The target is the bacterial protein "Transcriptional regulatory protein, C terminal".

Target sequence: MNYSVDYQPEPEISINDLIICPCYRSVYLSDQHVSLTTKEFDLLYFLARHPGWALTKEQIYEAVWGEDSFGSCHTVENTIYRLRKKIEKNASSPEFIHTLIGYGYKFVAA

Starting nanobody binder, numbered sequentially rather than by an antibody scheme: QVQLVETGGGLVQPGGSLRLSCTASGFNGDLNVMTWYRQAPGKQRELVAVIFVAENYPNYTDSVRGRFTISRDNTKNMVYLQMNSLKPEDTAVYYCNVNINTSWGQGTQVTVSS

Modelled complex:
């Protein structure tokens, strides 16, 4: 007999003081809500689902902007810039989203 | 309303094999990224394997590299996970996901036990 909750709530991702709640598309930093655009949330969530994985700008672009966008890696760079301003205490020395020069980005490993 | 249906799980002895399947429907656009995750009791859901359509090249978490193979069927919107040389620590509910979808299916139970 199936006794478990048949629907499993989308698990939140928690790293230090950053909390990502996919069900509500909500992000909290130090218990305060962070207002993200749709693409900022999608990018953050995509990176956070791959903690410690080196992802190229092209891979990130495909995952977040994918099928309907004719864009460039500058779109990824600009979105990372805006996202860091919102979730990093010091965007020049980021805690969560690390730049891999000449390659792309990596989210902090748990 | 994306729908994900995982099948192919079961009970298997150590060293055995299983092939998991995932059917994705109800999404707009093309599949760009296909991912398998797993969740053991009391643990967080973890990434197992990913494949990006443009590169058509898979990547894996270290604990399954060389044993698991992710693949896809473009014509059927199907994602597969071939699991060989199964170990007790592979016991978990396995989930697939596609693109940046925040909904999940019910998963398929894989139990590896002697």
């Amino acid at each position: 007999m199936n006794y478990s909750v048949d629907y499993q709530p989308e698990p939140e991702i928690s790293i230090n003081d950053l909390i990502i709640c996919p069900c509500y598309r909500s992000v909290y930093l130090s218990d305060q809500h962070v207002s993200l655009t749709t693409k900022e949330f999608d990018l953050l969530y995509f990176l956070a689902r791959h903690p410690g994985w080196a992802l190229t700008k092209e891979q990130i672009y495909e995952a977040v902007w994918g099928e309907d966008s004719f864009g460039s890696c500058h779109t990824v760079e600009n979105t990372i810039y805006r996202l860091r301003k919102k979730i990093e205490k010091n965007a020049s020395s980021p805690e969560f989203i690390h730049t891999l020069i000449g390659y792309g980005y990596k989210f902090v490993a748990a | 309303q994306v729908q994900l249906v995982e099948t192919g799980g079961g009970l298997v002895q150590p060293g055995g094999s299983l092939r998991l399947s995932c059917t994705a429907s109800g999404f707009n656009g093309d599949l760009n990224v296909m991912t398998w995750y797993r969740q053991a009791p009391g643990k967080q859901r973890e990434l197992v394997a990913v494949i990006f359509v443009a590169e058509n090249y898979p990547n894996y978490t270290d604990s399954v590299r060389g044993r698991f193979t992710i693949s896809r069927d473009n014509t059927k919107n199907m994602v597969y996970l071939q699991m060989n040389s199964l170990k007790p620590e592979d016991t978990a509910v396995y989930y697939c996901n596609v693109n940046i979808n925040t909904s999940w299916g019910q998963g398929t139970q894989v139990t590896v036990s002697s």

All structures and binding outcomes described here are computational predictions, and none has been measured.

## Variant 1: Ile100Tyr + Thr102Leu

After Ile100Tyr + Thr102Leu, the predicted interface is far less stable. In the starting binder's CDR3, Ile100 lies against target Asp42, Phe46, Ala63 and Val64, and Thr102 against target Pro22 and Tyr45. The variant cannot be placed reliably on the target. Crowding by the larger side chains is possible, but neither mutation can be singled out.

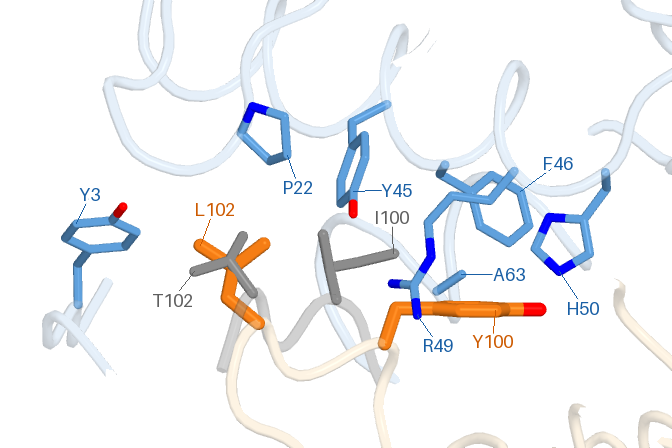
Ile100Tyr + Thr102Leu near target Pro22, Tyr45, Phe46 and Ala63, with old side chains gray, new ones orange and target residues blue. Throughout, dashed lines are the polar contacts of just the one model drawn; some don't hold up in repeat predictions, and the text doesn't count them.

## Variant 2: Ala54Arg + Asn97Trp

The computed effect of Ala54Arg + Asn97Trp is favorable for binding. In CDR2, Arg54 keeps alanine's backbone hydrogen bond to target Glu62, packs against that residue and bonds to the backbone of target Glu67. In CDR3, Asn97 only grazes target Arg49, whereas the broad tryptophan ring rests on both Arg49 and Tyr45. Binder Asn32 and Tyr37 also gain hydrogen bonds to the target backbone. Either mutation could account for the gain, and both enter the parent sequence.

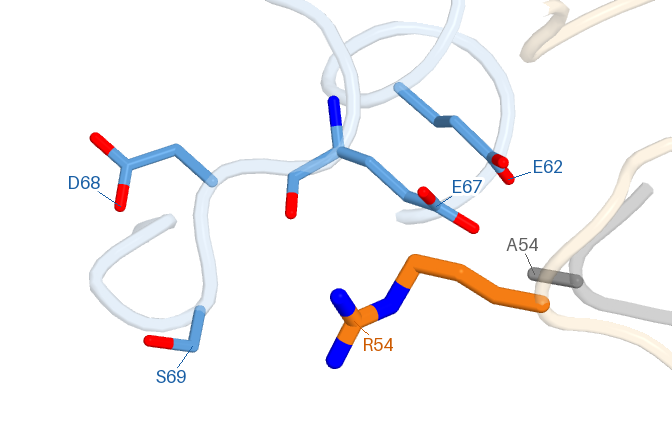
Ala54Arg beside target Glu62, Glu67 and Asp68.

## Variant 3: Thr35Arg

Within the binder, Thr35Arg greatly decreases predicted affinity. Thr35, in CDR1, makes only marginal contact with target His50, and with arginine no dependable binding arrangement emerges. The site probably lacks room for a long, charged side chain.

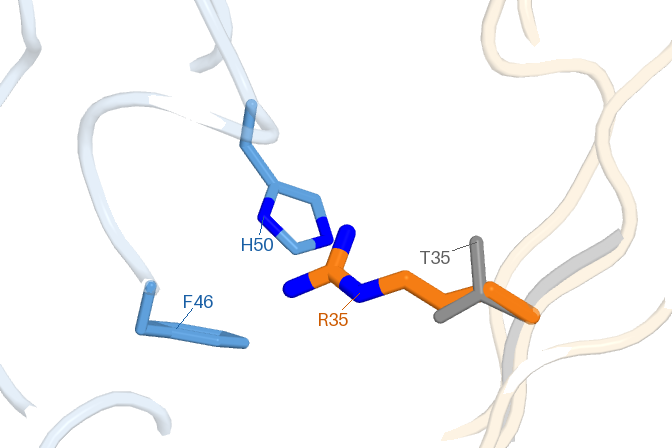
Thr35Arg overlaid on the parent's pose, near target Phe46 and His50.

## Variant 4: Thr35Trp + Asn101Ile

The modelled interface after Thr35Trp + Asn101Ile is much less stable. Both original residues touch the target lightly, Thr35 at its His50 and Asn101 at its Tyr45 and Arg49. The variant's placement is uncertain. A size limit at binder position 35 would fit both tryptophan and arginine, although Asn101Ile may contribute.

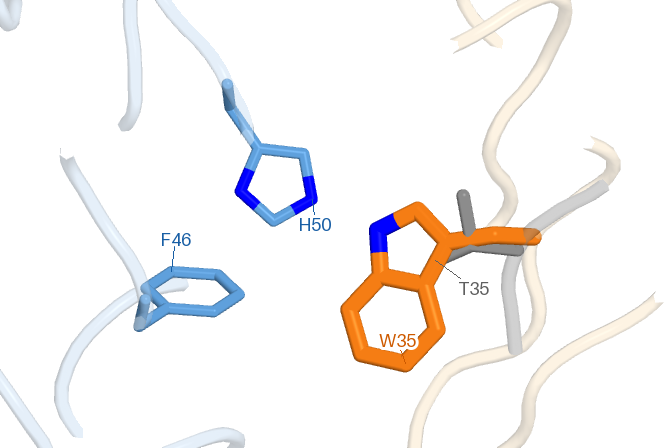
Thr35Trp beside target Phe46 and His50.

## Variant 5: Arg54Glu + Asn101Thr

Arg54Glu + Asn101Thr is predicted to be strongly unfavorable for binding. The parent's Arg54 contacts target Glu62 and Glu67, so glutamate would bring a negative charge to an acidic patch. Repulsion is a reasonable inference, but the variant gives no trustworthy complex, and it also alters binder Asn101 near target Tyr45.

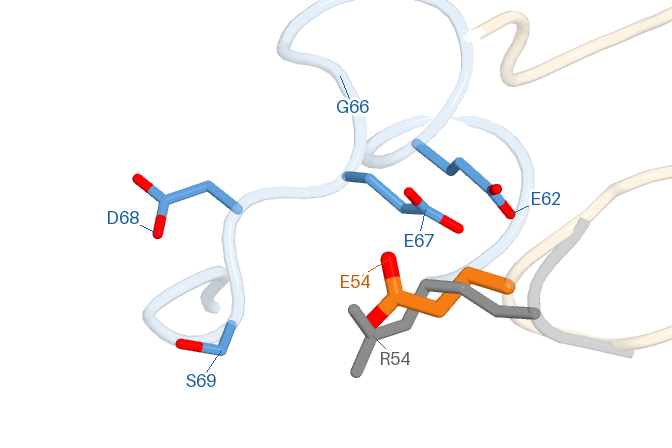
Arg54Glu overlaid on the parent's pose, near target Glu62, Glu67 and Asp68.

## Variant 6: Thr102Pro

Thr102Pro increases the binder's expected affinity. Proline retains threonine's packing against target Pro22, adds target Cys23 and forms a backbone-to-backbone hydrogen bond with target Glu10. Binder Gln1 also comes to rest on target Tyr7. The ring offers a nonpolar surface and restricts the backbone, which may hold CDR3 in a suitable shape. Pro102 joins the parent sequence.

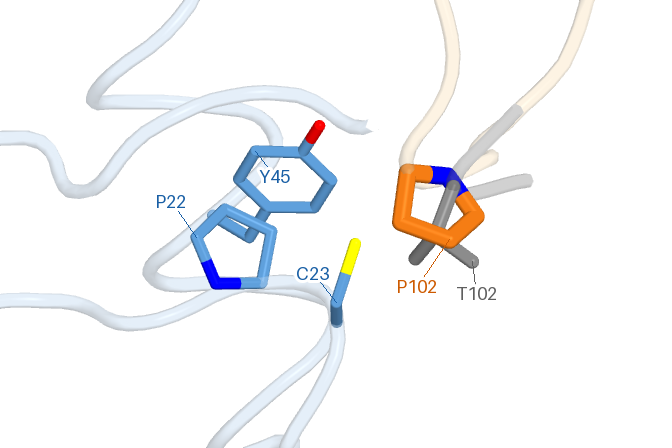
Thr102Pro beside target Pro22, Cys23 and Tyr45.

## Variant 7: Asn32Arg + Ile100Leu

With Asn32Arg + Ile100Leu, the predicted interface is more stable. In CDR1, Arg32 preserves asparagine's contacts with target Glu62, adds a hydrogen bond to the backbone of target Ala63 and packs against target Gly66. Arginine's several donors suit neighboring backbone carbonyls. Binder Leu100 keeps target Asp42 and Tyr45 but gives up Phe46 and Val64, and binder Gln106 loses a bond to the backbone of target Val5. The contacts suggest Arg32 as the source of the gain without isolating it. Both mutations are carried forward.

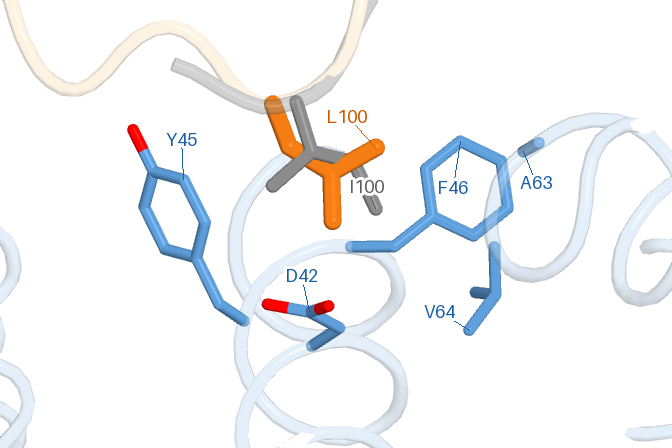
Ile100Leu among target Asp42, Tyr45, Phe46 and Val64.

## Variant 8: Asn101Asp + Ser103Asn

The computed effect of Asn101Asp + Ser103Asn is unfavorable for binding. Binder residue 101 keeps its backbone hydrogen bond to target Tyr45. Binder Asn103 still meets target Tyr7 but lacks serine's backbone bond to target Arg49. That loss may matter, as may the new charge in CDR3.

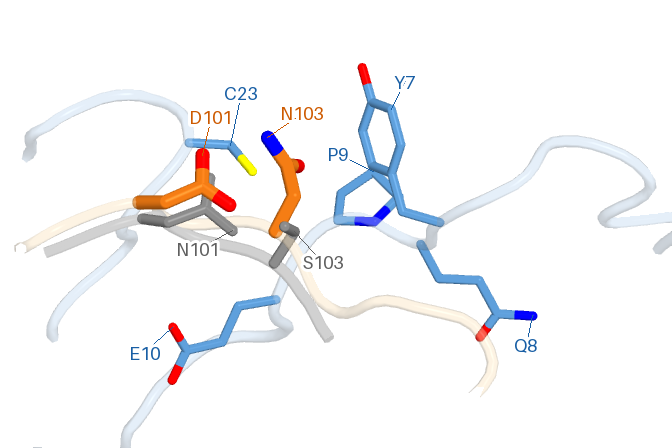
Asn101Asp + Ser103Asn near target Tyr7, Gln8, Pro9 and Glu10.

## Variant 9: Val33Leu + Phe52Tyr

Val33Leu + Phe52Tyr sharply decreases predicted affinity. Both binder positions still touch target Phe46, but residue 33 loses target Ala63 and residue 52 loses target Leu55. Nearby, binder Trp97 parts from target Phe46 and His50, and binder Thr35 loses the hydrogen bond it makes to His50 in the current parent. A longer aliphatic chain and an added hydroxyl may together unsettle a closely fitted nonpolar patch.

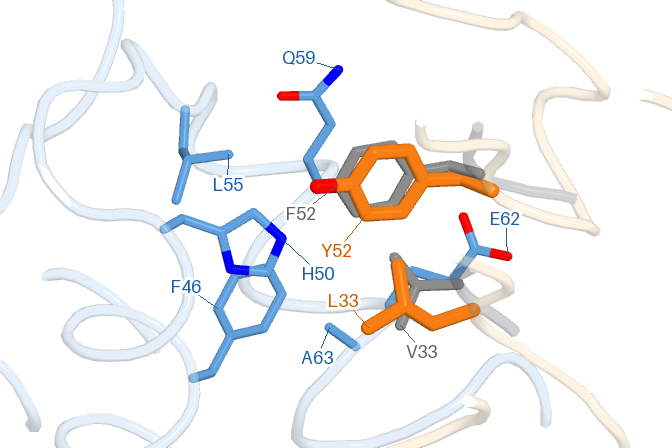
Val33Leu + Phe52Tyr near target Phe46, His50, Leu55 and Ala63.

## Variant 10: Phe52Trp

The modelled interface after Phe52Trp is less stable. Tryptophan retains phenylalanine's packing against target Phe46, Leu55 and Gln59, reaches Glu62 and hydrogen-bonds to the Gln59 backbone. These richer contacts do not explain the decline.

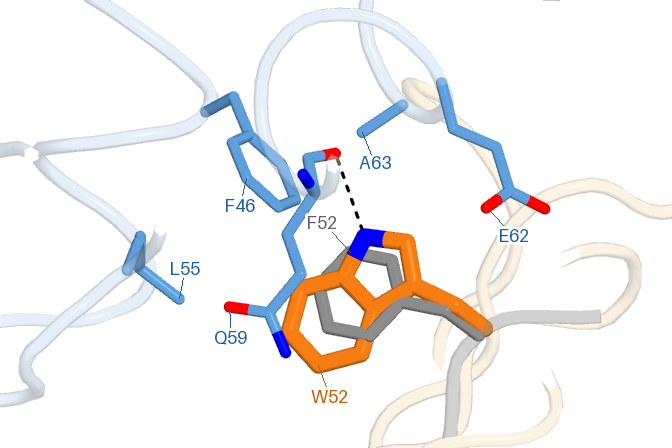
Phe52Trp among target Phe46, Leu55, Gln59 and Glu62.

## Variant 11: Asp30Pro

Asp30Pro is predicted to be roughly neutral for binding. Asp30, in CDR1, has no persistent target contact, and proline only brushes target Glu67. The position appears peripheral, and the parent sequence keeps aspartate.

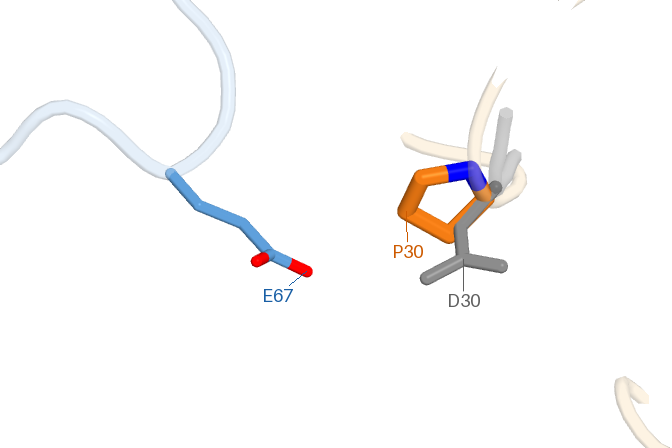
Asp30Pro near target Glu67.

## Variant 12: Glu55Leu + Trp97Asn

Within the binder, Glu55Leu + Trp97Asn greatly lowers expected affinity. The parent's Trp97 spans target Tyr45, Phe46, Arg49 and His50, while asparagine offers only a hydrogen bond to Arg49. Binder Thr35 and Tyr37 lose hydrogen bonds too. The new leucine keeps target Gln59 and adds contacts with target Glu58 and Glu62, so the missing ring is the likelier cause.

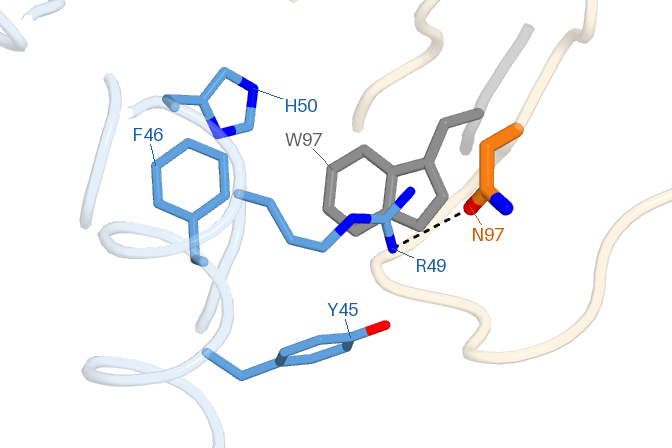
Trp97Asn beside target Tyr45, Phe46, Arg49 and His50.

## Variant 13: Arg54Ala + Leu100Ile

After Arg54Ala + Leu100Ile, which restores two starting residues, the predicted interface is less stable. Alanine keeps the backbone bond to target Glu62 but loses arginine's packing there, while isoleucine regains target Phe46 and Val64. At least one of binder Arg54 and Leu100 therefore seems useful, though their contributions remain unresolved.

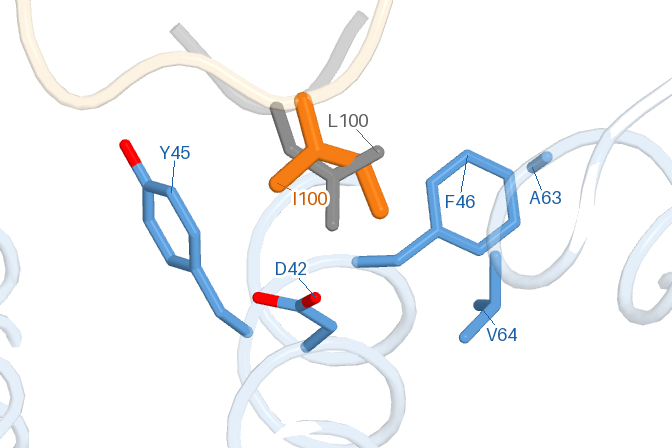
Leu100Ile among target Asp42, Tyr45, Phe46 and Val64.

## Variant 14: Val33Tyr + Trp97Glu

The computed effect of Val33Tyr + Trp97Glu is strongly unfavorable for binding. Binder Tyr33 keeps valine's partners, target Phe46 and Ala63. Binder Glu97 trades tryptophan's broad packing for a salt bridge with target Arg49, and hydrogen bonds from binder Thr35, Val53 and Asn101 disappear. Charge pairing seems a poor substitute for the ring, although tyrosine's bulk may share responsibility.

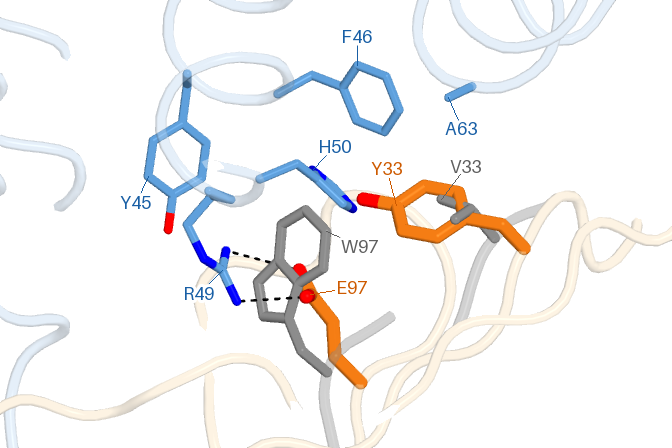
Val33Tyr + Trp97Glu near target Tyr45, Phe46, Arg49 and Ala63.

## Variant 15: Asn59Asp + Trp97Tyr

Asn59Asp + Trp97Tyr steeply decreases predicted affinity. Binder residue 59 stays against target Trp53. Binder Tyr97 hydrogen-bonds to target Tyr45 and rests on Arg49, but no longer covers Phe46 or His50, and binder Thr35 again loses its bond. A smaller aromatic ring may be insufficient here, though a cost from the added charge cannot be excluded.

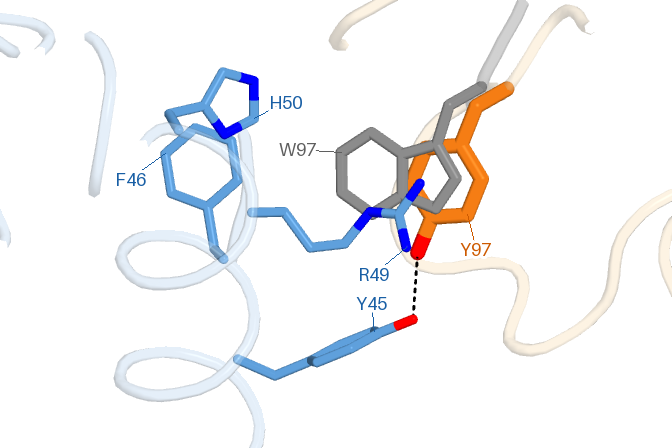
Trp97Tyr beside target Tyr45, Phe46, Arg49 and His50.

## Variant 16: Val50Leu + Val53Tyr

The modelled interface after Val50Leu + Val53Tyr is about as stable as before. In CDR2, Leu50 keeps target Trp53 and adds target His50. Binder residue 53 bonds to target Glu62 through its backbone, which may explain its tolerance of tyrosine. Binder Arg32 and Phe52 each lose some packing, perhaps offsetting the gain. Neither mutation is retained.

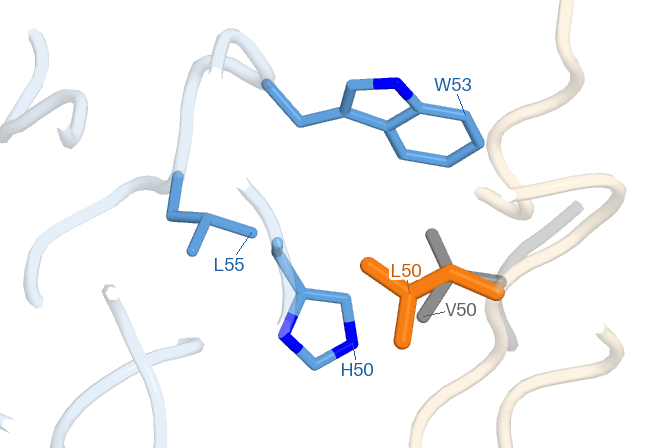
Val50Leu near target His50, Trp53 and Leu55.

## Variant 17: Thr35Tyr + Phe52His

Thr35Tyr + Phe52His is predicted to be highly unfavorable for binding. It replaces the small hydrogen-bonding partner of target His50 with a bulky ring, and puts a more polar residue where phenylalanine meets target Phe46 and Leu55. Either change could be disruptive, but the complex is too uncertain to show new contacts.

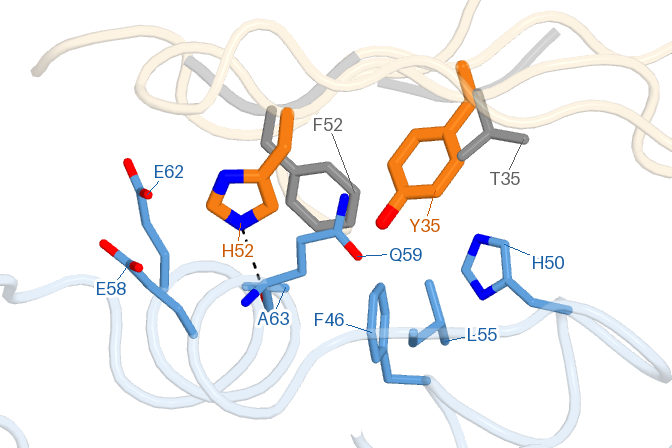
Thr35Tyr + Phe52His near target Phe46, His50, Leu55 and Gln59.

## What the predictions favor

The best design is variant 7, which carries Asn32Arg + Ala54Arg + Asn97Trp + Ile100Leu + Thr102Pro. Its interface is modelled with confidence, and its predicted binding is far better than that of the starting nanobody.

Final sequence: QVQLVETGGGLVQPGGSLRLSCTASGFNGDLRVMTWYRQAPGKQRELVAVIFVRENYPNYTDSVRGRFTISRDNTKNMVYLQMNSLKPEDTAVYYCWVNLNPSWGQGTQVTVSS

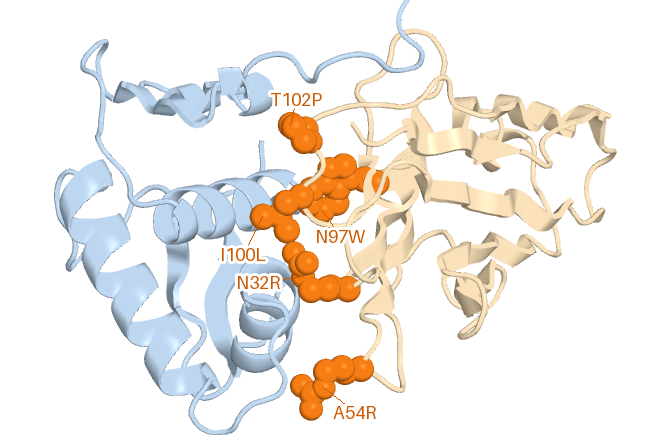
The final complex, with the target pale blue, the binder pale orange and side chains that differ from the start as orange spheres.

The predictions favor a fitted nonpolar center. Binder Trp97 covers target Tyr45, Phe46, Arg49 and His50, while binder Val33 and Phe52 also meet Phe46. Around this center, they favor binder Pro102 against target Pro22 and Cys23, Leu100 against target Asp42 and Tyr45, and arginines at binder positions 32 and 54 beside target Glu62. Of the retained mutations, only Thr102Pro is tested alone.

The predictions argue against large residues at binder position 35 and tryptophan at 52. On the evidence of paired mutations, they also discourage negative charge at 54, more polar rings at 52 and smaller replacements for Trp97. On this target, an added hydrogen bond or salt bridge does not ensure better predicted binding, and preserving the central packing appears to matter more.